# Minibinder variants against ubiquitin-related modifier 1

Target, ubiquitin-related modifier 1 from leotiomyceta: MSAITETMGPRVVTLKVELAGGLDILFDGKPQLEVAVAASSVNDDGAPSIRMSELITHLSEEVMTDSRKDLFVLDGSIRPGIMVLINEVDWELEGEEECVLVSGDEVLFVSTLHGG

Starting binder, 79 residues: HLSPKGRRLAREFERIYADYRAGAARASADYKRRVRELKERGGASDEEFQRAERIFIEDLVGLKAERHRRMRPVEEEAR

Structure prediction before any mutation:
């Protein structure tokens, strides 16, 4: 082995997070965030990954500026009435909290309680 | 594998979810297009952006309600 490199690339998943239906108020009025989360695993293609549950926890515990956590997470899961789209697909079709995320993924949280 | 009834119900399930998936993707694309058009126009009011968001939310809620209505008889037959 002429060149053994100790390449442990950064194990970070970078995600685009969008917040609609008034949820941006909970995040300092920012309707779009770029979020970096330490990877917890790798996906089937070997890419660093996290689960949606880990993103939700990170957002509620590390990113959210508003103290009213129950407007986002209730009883350990996303508040009822918030719809979640992962790359424009409703997360109910992708495994919800268990859905695997990799860098470049786009996650939209929409509060439907905002008027309908 | 599944019985003939089970295969028919699975296909109905898949079709309902495919329609929901396509509808949600279209609603998201329409929302992004409307927001882009508002930004490009200049001078768009906060009310115009809020209206675009409300249409999007109503679209998503309606799509989910329609999926639920279509799924009810499928789920009842599968019981």
């Amino acid at each position: 082995m002429s060149a053994i490199t100790e390449t442990m690339g950064p194990r970070v998943v970078t995600l685009k997070v969008e917040l609609a239906g008034g949820l941006d108020i909970l995040f300092d009025g920012k309707p779009q965030l770029e979020v970096a989360v330490a990877a917890s695993s790798v996906n089937d293609d070997g890419a660093p990954s996290i689960r949606m549950s880990e993103l939700i926890t990170h957002l509620s515990e590390e990113v959210m500026t508003d103290s009213r956590k129950d407007l986002f997470v209730l009883d350990g899961s996303i508040r009822p009435g918030i719809m979640v789209l992962i790359n424009e697909v409703d997360w109910e079709l992708e495994g919800e909290e268990e859905c695997v995320l990799v860098s470049g993924d786009e996650v939209l949280f929409v509060s439907t309680l905002h008027g309908g | 594998h599944l019985s003939p009834k089970g295969r028919r119900l699975a296909r109905e399930f898949e079709r309902i979810y495919a329609d929901y998936r396509a509808g949600a993707a279209r609603a998201s694309a329409d929302y992004k297009r409307r927001v882009r058009e508002l930004k490009e126009r200049g001078g768009a009011s906060d009310e115009e952006f809020q209206r675009a968001e409300r249409i999007f939310i109503e679209d998503l809620v309606g799509l989910k309600a329609e999926r639920h209505r279509r799924m009810r008889p499928v789920e009842e037959e599968a019981r």

The site combines a hydrophobic strand surface (target Met83, Leu85, Leu108 and Val110) with an acidic loop (Glu88, Val89 and Asp90) and a helical stretch (Glu92, Leu93 and Glu94). Binder helix 1 lies along the loop and the target helix, while binder helix 2 crosses the strands and reaches target Glu92.

All structures and binding effects here are computed, and none of these binders has been made or assayed. Each mutant carries one binder swap and is compared with the template, meaning the best design so far.

## Helix 1 along the acidic loop and target helix

Ala25Thr ranks lower than the starting design. Binder Ala25 only grazes target Glu88, and with threonine the complex has no reliable predicted arrangement. A beta-branched residue may suit the helix less well than alanine, though no contact confirms this.

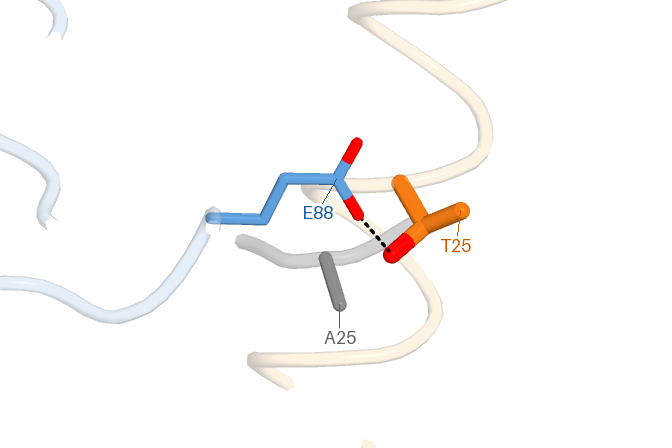
Ala25Thr near target Glu88, with the old side chain in gray, the new one in orange and target residues in blue. Dashes in these pictures mark polar contacts in a single prediction; the description keeps to bonds found in a majority of the models.

With Lys32Phe, predicted binding is sharply reduced. Binder Lys32 forms salt bridges with target Glu88 and Glu106, whereas the mutant cannot be placed with confidence. Phenylalanine removes the charge and also brings a large nonpolar ring beside acidic side chains, where it is probably a poor fit.

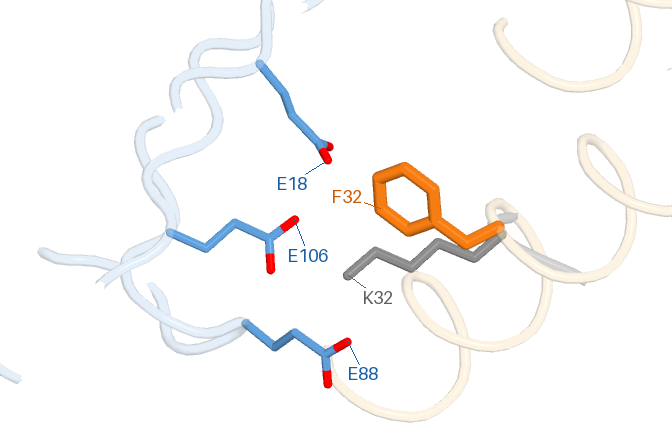
Lys32Phe laid onto the template's pose, with target Glu18, Glu88 and Glu106.

Ala24Leu ranks higher and becomes the template. The binder's alanine hardly reaches target Glu88, while leucine packs against target Asp90. The longer side chain likely fills space beside the loop, and leucine is also comfortable in a helix.

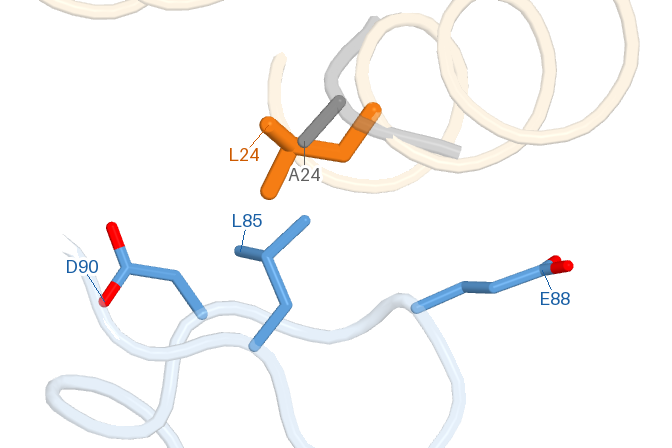
Ala24Leu with target Leu85, Glu88 and Asp90.

Leu24Lys is expected to be a much weaker binder, so leucine stays. The swap gives up the side chain resting on target Asp90, and no dependable pose emerges. Lysine might seem a natural partner for an acidic loop, but this position may be too enclosed for a charge that needs water around it.

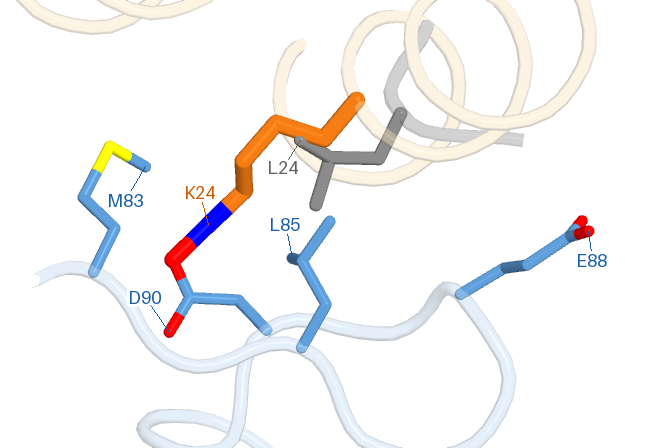
Leu24Lys with target Met83, Leu85, Glu88 and Asp90.

Tyr17Lys improves predicted binding and joins Leu24 in the template. Both the old ring and the new chain lie against target Leu93, so the contacts do not explain the gain. One possibility is that lysine's methylene groups preserve the packing while its charge complements the generally acidic site.

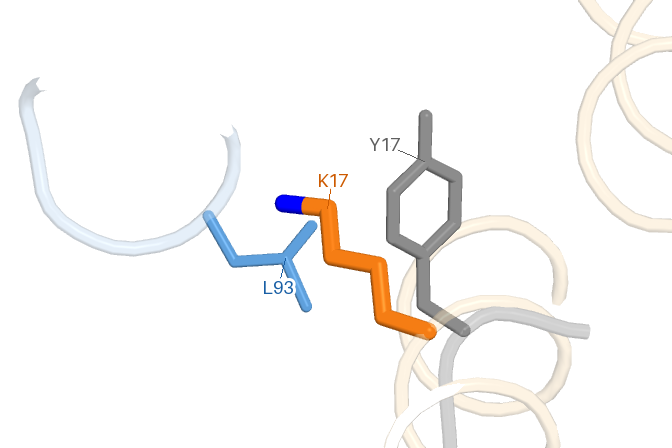
Tyr17Lys beside target Leu93.

## Helix 2 over the strands and target helix

Leu60Phe ranks far worse than the template. Binder Leu60 sits against target Met83, and phenylalanine keeps that contact while also reaching Leu85 and Asp90. Touching more residues need not mean a better fit: the ring may crowd the interface or shield the aspartate from water.

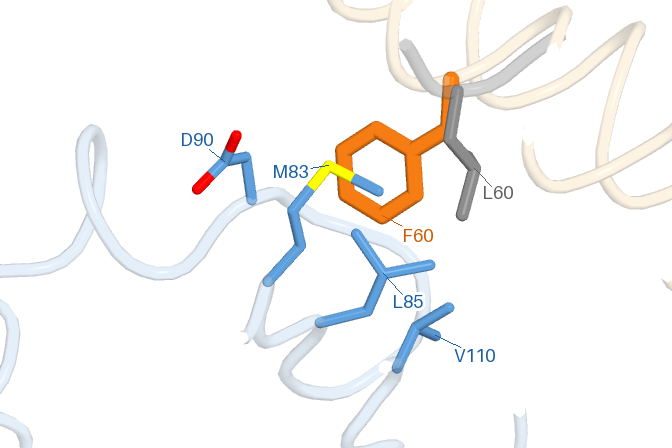
Leu60Phe with target Met83, Leu85, Asp90 and Val110.

The modelled interaction also gets much weaker with Leu60Asn. Leucine's contact with target Met83 gives way to a complex of uncertain geometry. Asparagine is close to leucine in size, but its amide presumably finds few hydrogen-bond partners on this hydrophobic surface. The template keeps Leu60, which appears to suit the spot in both shape and chemistry.

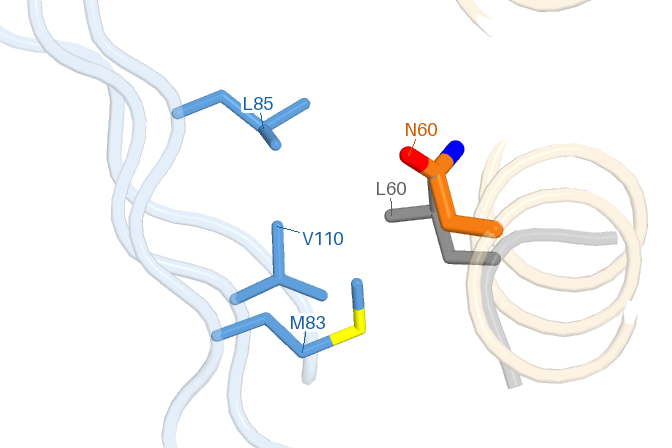
Leu60Asn with target Met83, Leu85 and Val110.

Arg67Phe ranks better and is carried forward with Lys17 and Leu24. Arginine's salt bridge to target Glu92 is exchanged for ring packing against target Leu93. Elsewhere, binder Leu60 gains contact with target Leu85, binder Lys64 forms a salt bridge with target Asp90, and binder His68 hydrogen-bonds to target Glu92. The benefit plausibly comes from covering a hydrophobic side chain while the glutamate still has polar partners.

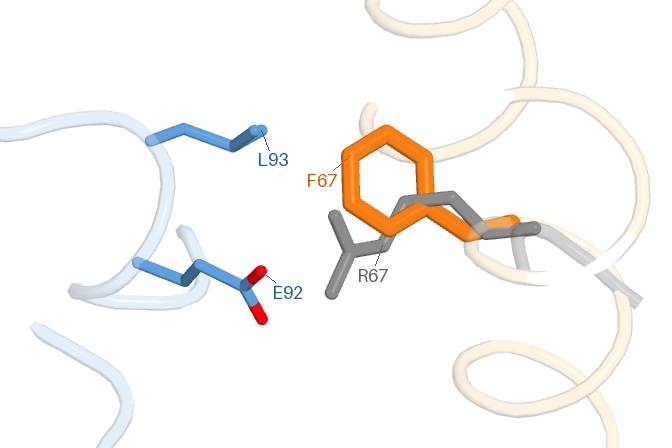
Arg67Phe with target Glu92 and Leu93.

## Contacts around the target's loops

Ser28Lys reduces predicted binding. Like serine, lysine touches target Glu88, and it adds a salt bridge to target Glu18. Binder Arg21 also picks up target Val89, but binder Lys17, Leu24 and Leu60 lose their respective contacts with target Leu93, Val89 and Leu85. The new charge pair seems to come at the cost of packing on both helices.

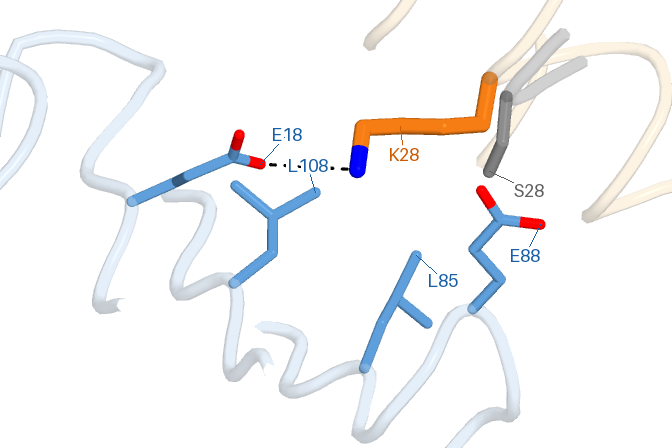
Ser28Lys with target Glu18, Leu85, Glu88 and Leu108.

Arg21Tyr ranks below the template. Binder Arg21 lies on target Leu93 and forms a salt bridge with Glu94; tyrosine covers Val89 and Leu93 and offers Glu94 a hydrogen bond instead. Binder Lys17 takes over the salt bridge, while binder His68 loses its packing against target Glu92. This rearranged network apparently falls short of the original.

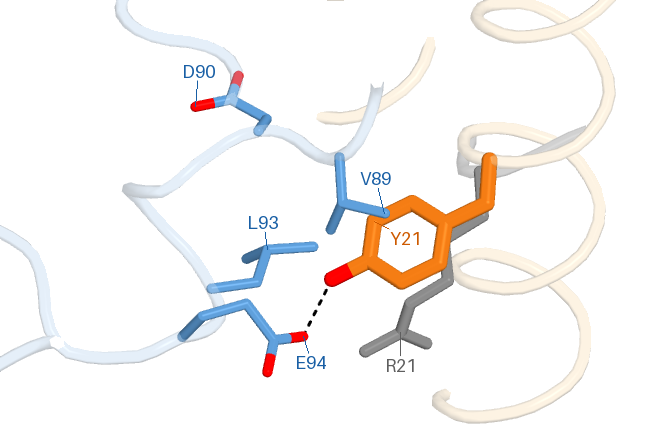
Arg21Tyr with target Val89, Asp90, Leu93 and Glu94.

Val61Lys, on helix 2, leaves predicted binding essentially unchanged. Either side chain rests against target Thr112, which suggests that this loop contact is undemanding about shape and charge. The template retains valine.

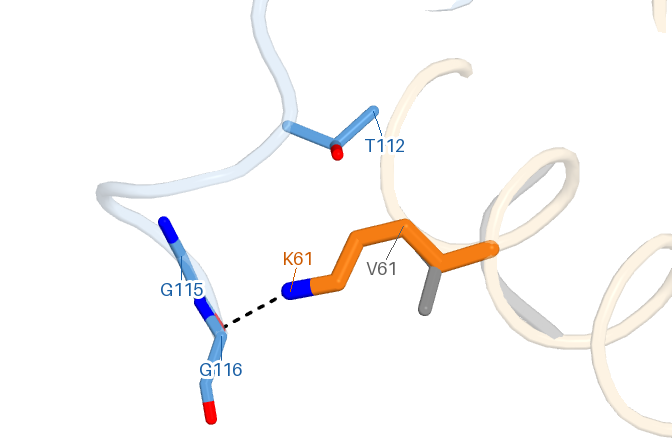
Val61Lys with target Thr112, Gly115 and Gly116.

Back on helix 1, Leu24Tyr ranks far lower. In the current template, leucine nestles against target Val89 and Asp90, whereas tyrosine meets Leu85 and Glu88. Binder Arg21 comes off target Leu93, and target Glu88 loses both its contact with binder Ser28 and its salt bridge with binder Lys32. The ring is probably too large for the space and disturbs its neighbours along the helix.

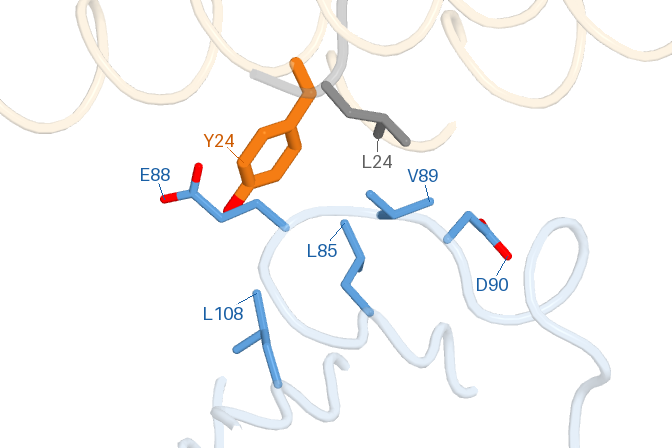
Leu24Tyr with target Leu85, Glu88, Val89, Asp90 and Leu108.

Glu53Gln ranks about level with the template and is not kept. At this helix 2 position both residues touch target Ala20, and glutamine adds a hydrogen bond to the backbone of target Gly21. Trading the charge for that bond seems to make little net difference.

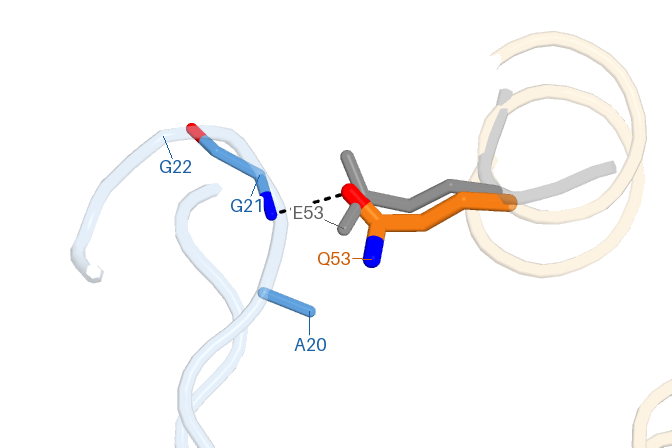
Glu53Gln with target Ala20, Gly21 and Gly22.

With Ser28Tyr, the modelled interaction stays about as strong. Tyrosine preserves serine's contact with target Glu88 and extends to Leu108, but the extra reach brings no clear gain and serine remains. Since a large ring is tolerated, size alone is unlikely to explain the earlier result with lysine here.

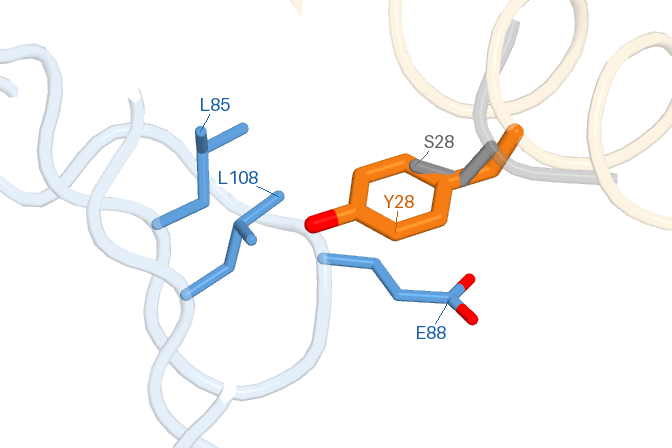
Ser28Tyr with target Leu85, Glu88 and Leu108.

Lys32Asn makes no appreciable difference to the ranking, and lysine stays. In this template, binder Lys32 pairs only with target Glu88, which asparagine scarcely reaches. That salt bridge therefore looks dispensable. The large drop with phenylalanine may owe more to its bulk and nonpolar character than to lost charge, although that swap sits in an earlier template.

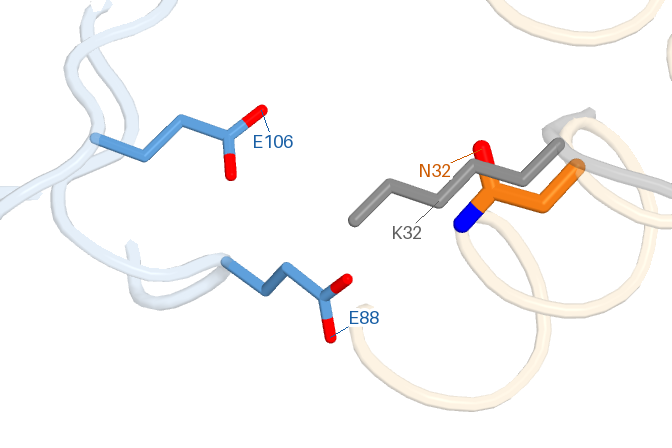
Lys32Asn with target Glu88 and Glu106.

## The target helix and the strand surface

Predicted binding holds roughly steady with Arg21Lys, so the template keeps arginine. Lysine lacks the salt bridge to target Glu94, but it maintains contact with Leu93 and adds Val89. A flexible, positively charged chain may be enough here even without a direct charge pair.

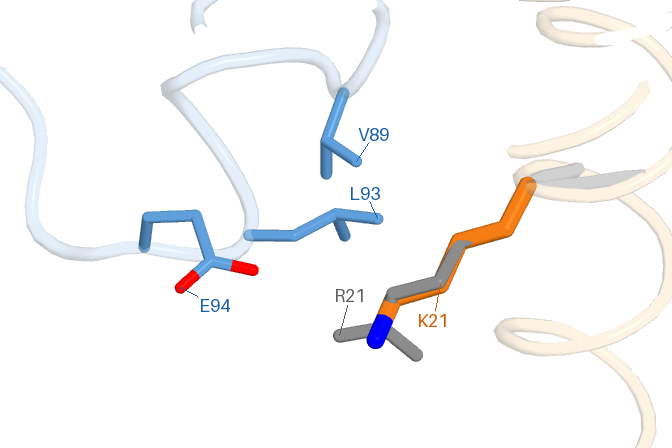
Arg21Lys with target Val89, Leu93 and Glu94.

Phe56Val is expected to be a weaker binder. The ring of binder Phe56 covers target Leu108, while valine makes no lasting contact with the target. Binder Ser28 gains a hydrogen bond to target Glu88, which apparently does not compensate. Valine is hydrophobic too, but likely too short to reach the strand from helix 2.

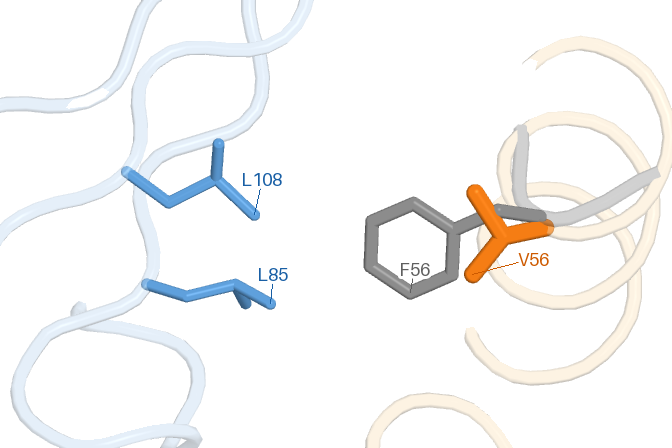
Phe56Val with target Leu85 and Leu108.

Arg21Trp weakens the modelled interaction. Tryptophan touches only target Val89, giving up arginine's packing against Leu93 and its salt bridge with Glu94. Taken with the tyrosine and lysine mutants, this suggests that the position prefers a flexible cation to an aromatic ring.

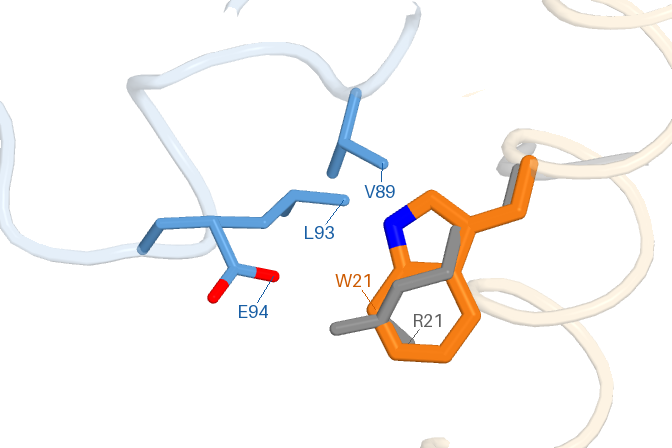
Arg21Trp with target Val89, Leu93 and Glu94.

Lys64Ser ranks much the same as the template and is not adopted. Binder Lys64 lies against target Met83 and forms salt bridges with Asp90 and Glu92. Serine merely brushes Met83, and binder His68 also loses its packing against target Glu92. The contacts do not account for so little change, though salt bridges often repay little more than the cost of stripping water from their charges.

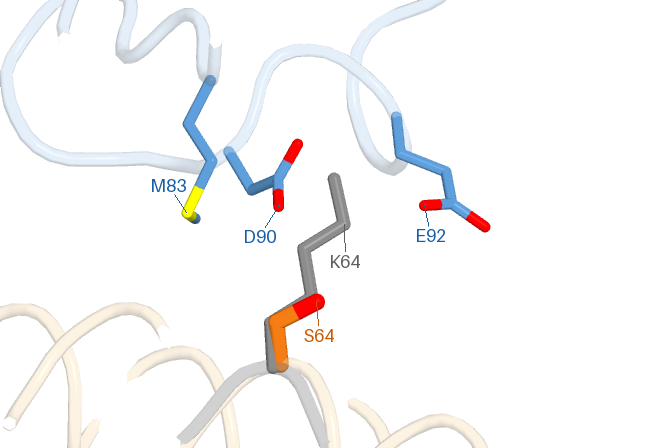
Lys64Ser with target Met83, Asp90 and Glu92.

## The whole interface

The best design overall is Tyr17Lys/Ala24Leu/Arg67Phe. It ranks far higher than the starting binder, and its interface is predicted with confidence.

Its sequence: HLSPKGRRLAREFERIKADYRAGLARASADYKRRVRELKERGGASDEEFQRAERIFIEDLVGLKAEFHRRMRPVEEEAR

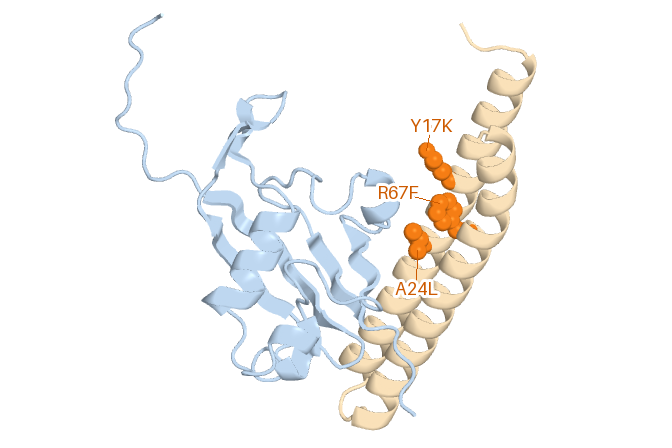
The whole complex, with the target in pale blue, the binder in pale orange and the Tyr17Lys/Ala24Leu/Arg67Phe side chains as orange spheres.

The predictions favor well-sized hydrophobic side chains at the heart of the interface. Binder position 24 does best with leucine against target Val89 and Asp90, and position 60 with leucine over target Met83, Leu85 and Val110. Phenylalanine is preferred at binder positions 56 and 67, where it reaches target Leu108 and Leu93 respectively. Binder Tyr20 (on target Asp90 and Leu93), Ile57 (on target Val110 and Thr112) and His68 (on target Glu92) also line the interface, although no mutant tests them.

Around that packing, the predictions favor flexible, positive side chains near the target helix: lysine at binder position 17 and arginine or lysine at 21. Individual salt bridges seem to matter less, since binder Lys32 can become asparagine, or Lys64 serine, with little predicted effect. The binder likewise tolerates glutamine at 53, lysine at 61 and tyrosine at 28.

The swaps most disfavored are tyrosine or lysine at binder position 24, phenylalanine or asparagine at 60, and phenylalanine at 32. The predictions also argue against aromatic rings at 21, threonine at 25, a short side chain at 56, and lysine at 28, whose added salt bridge comes with lost packing elsewhere.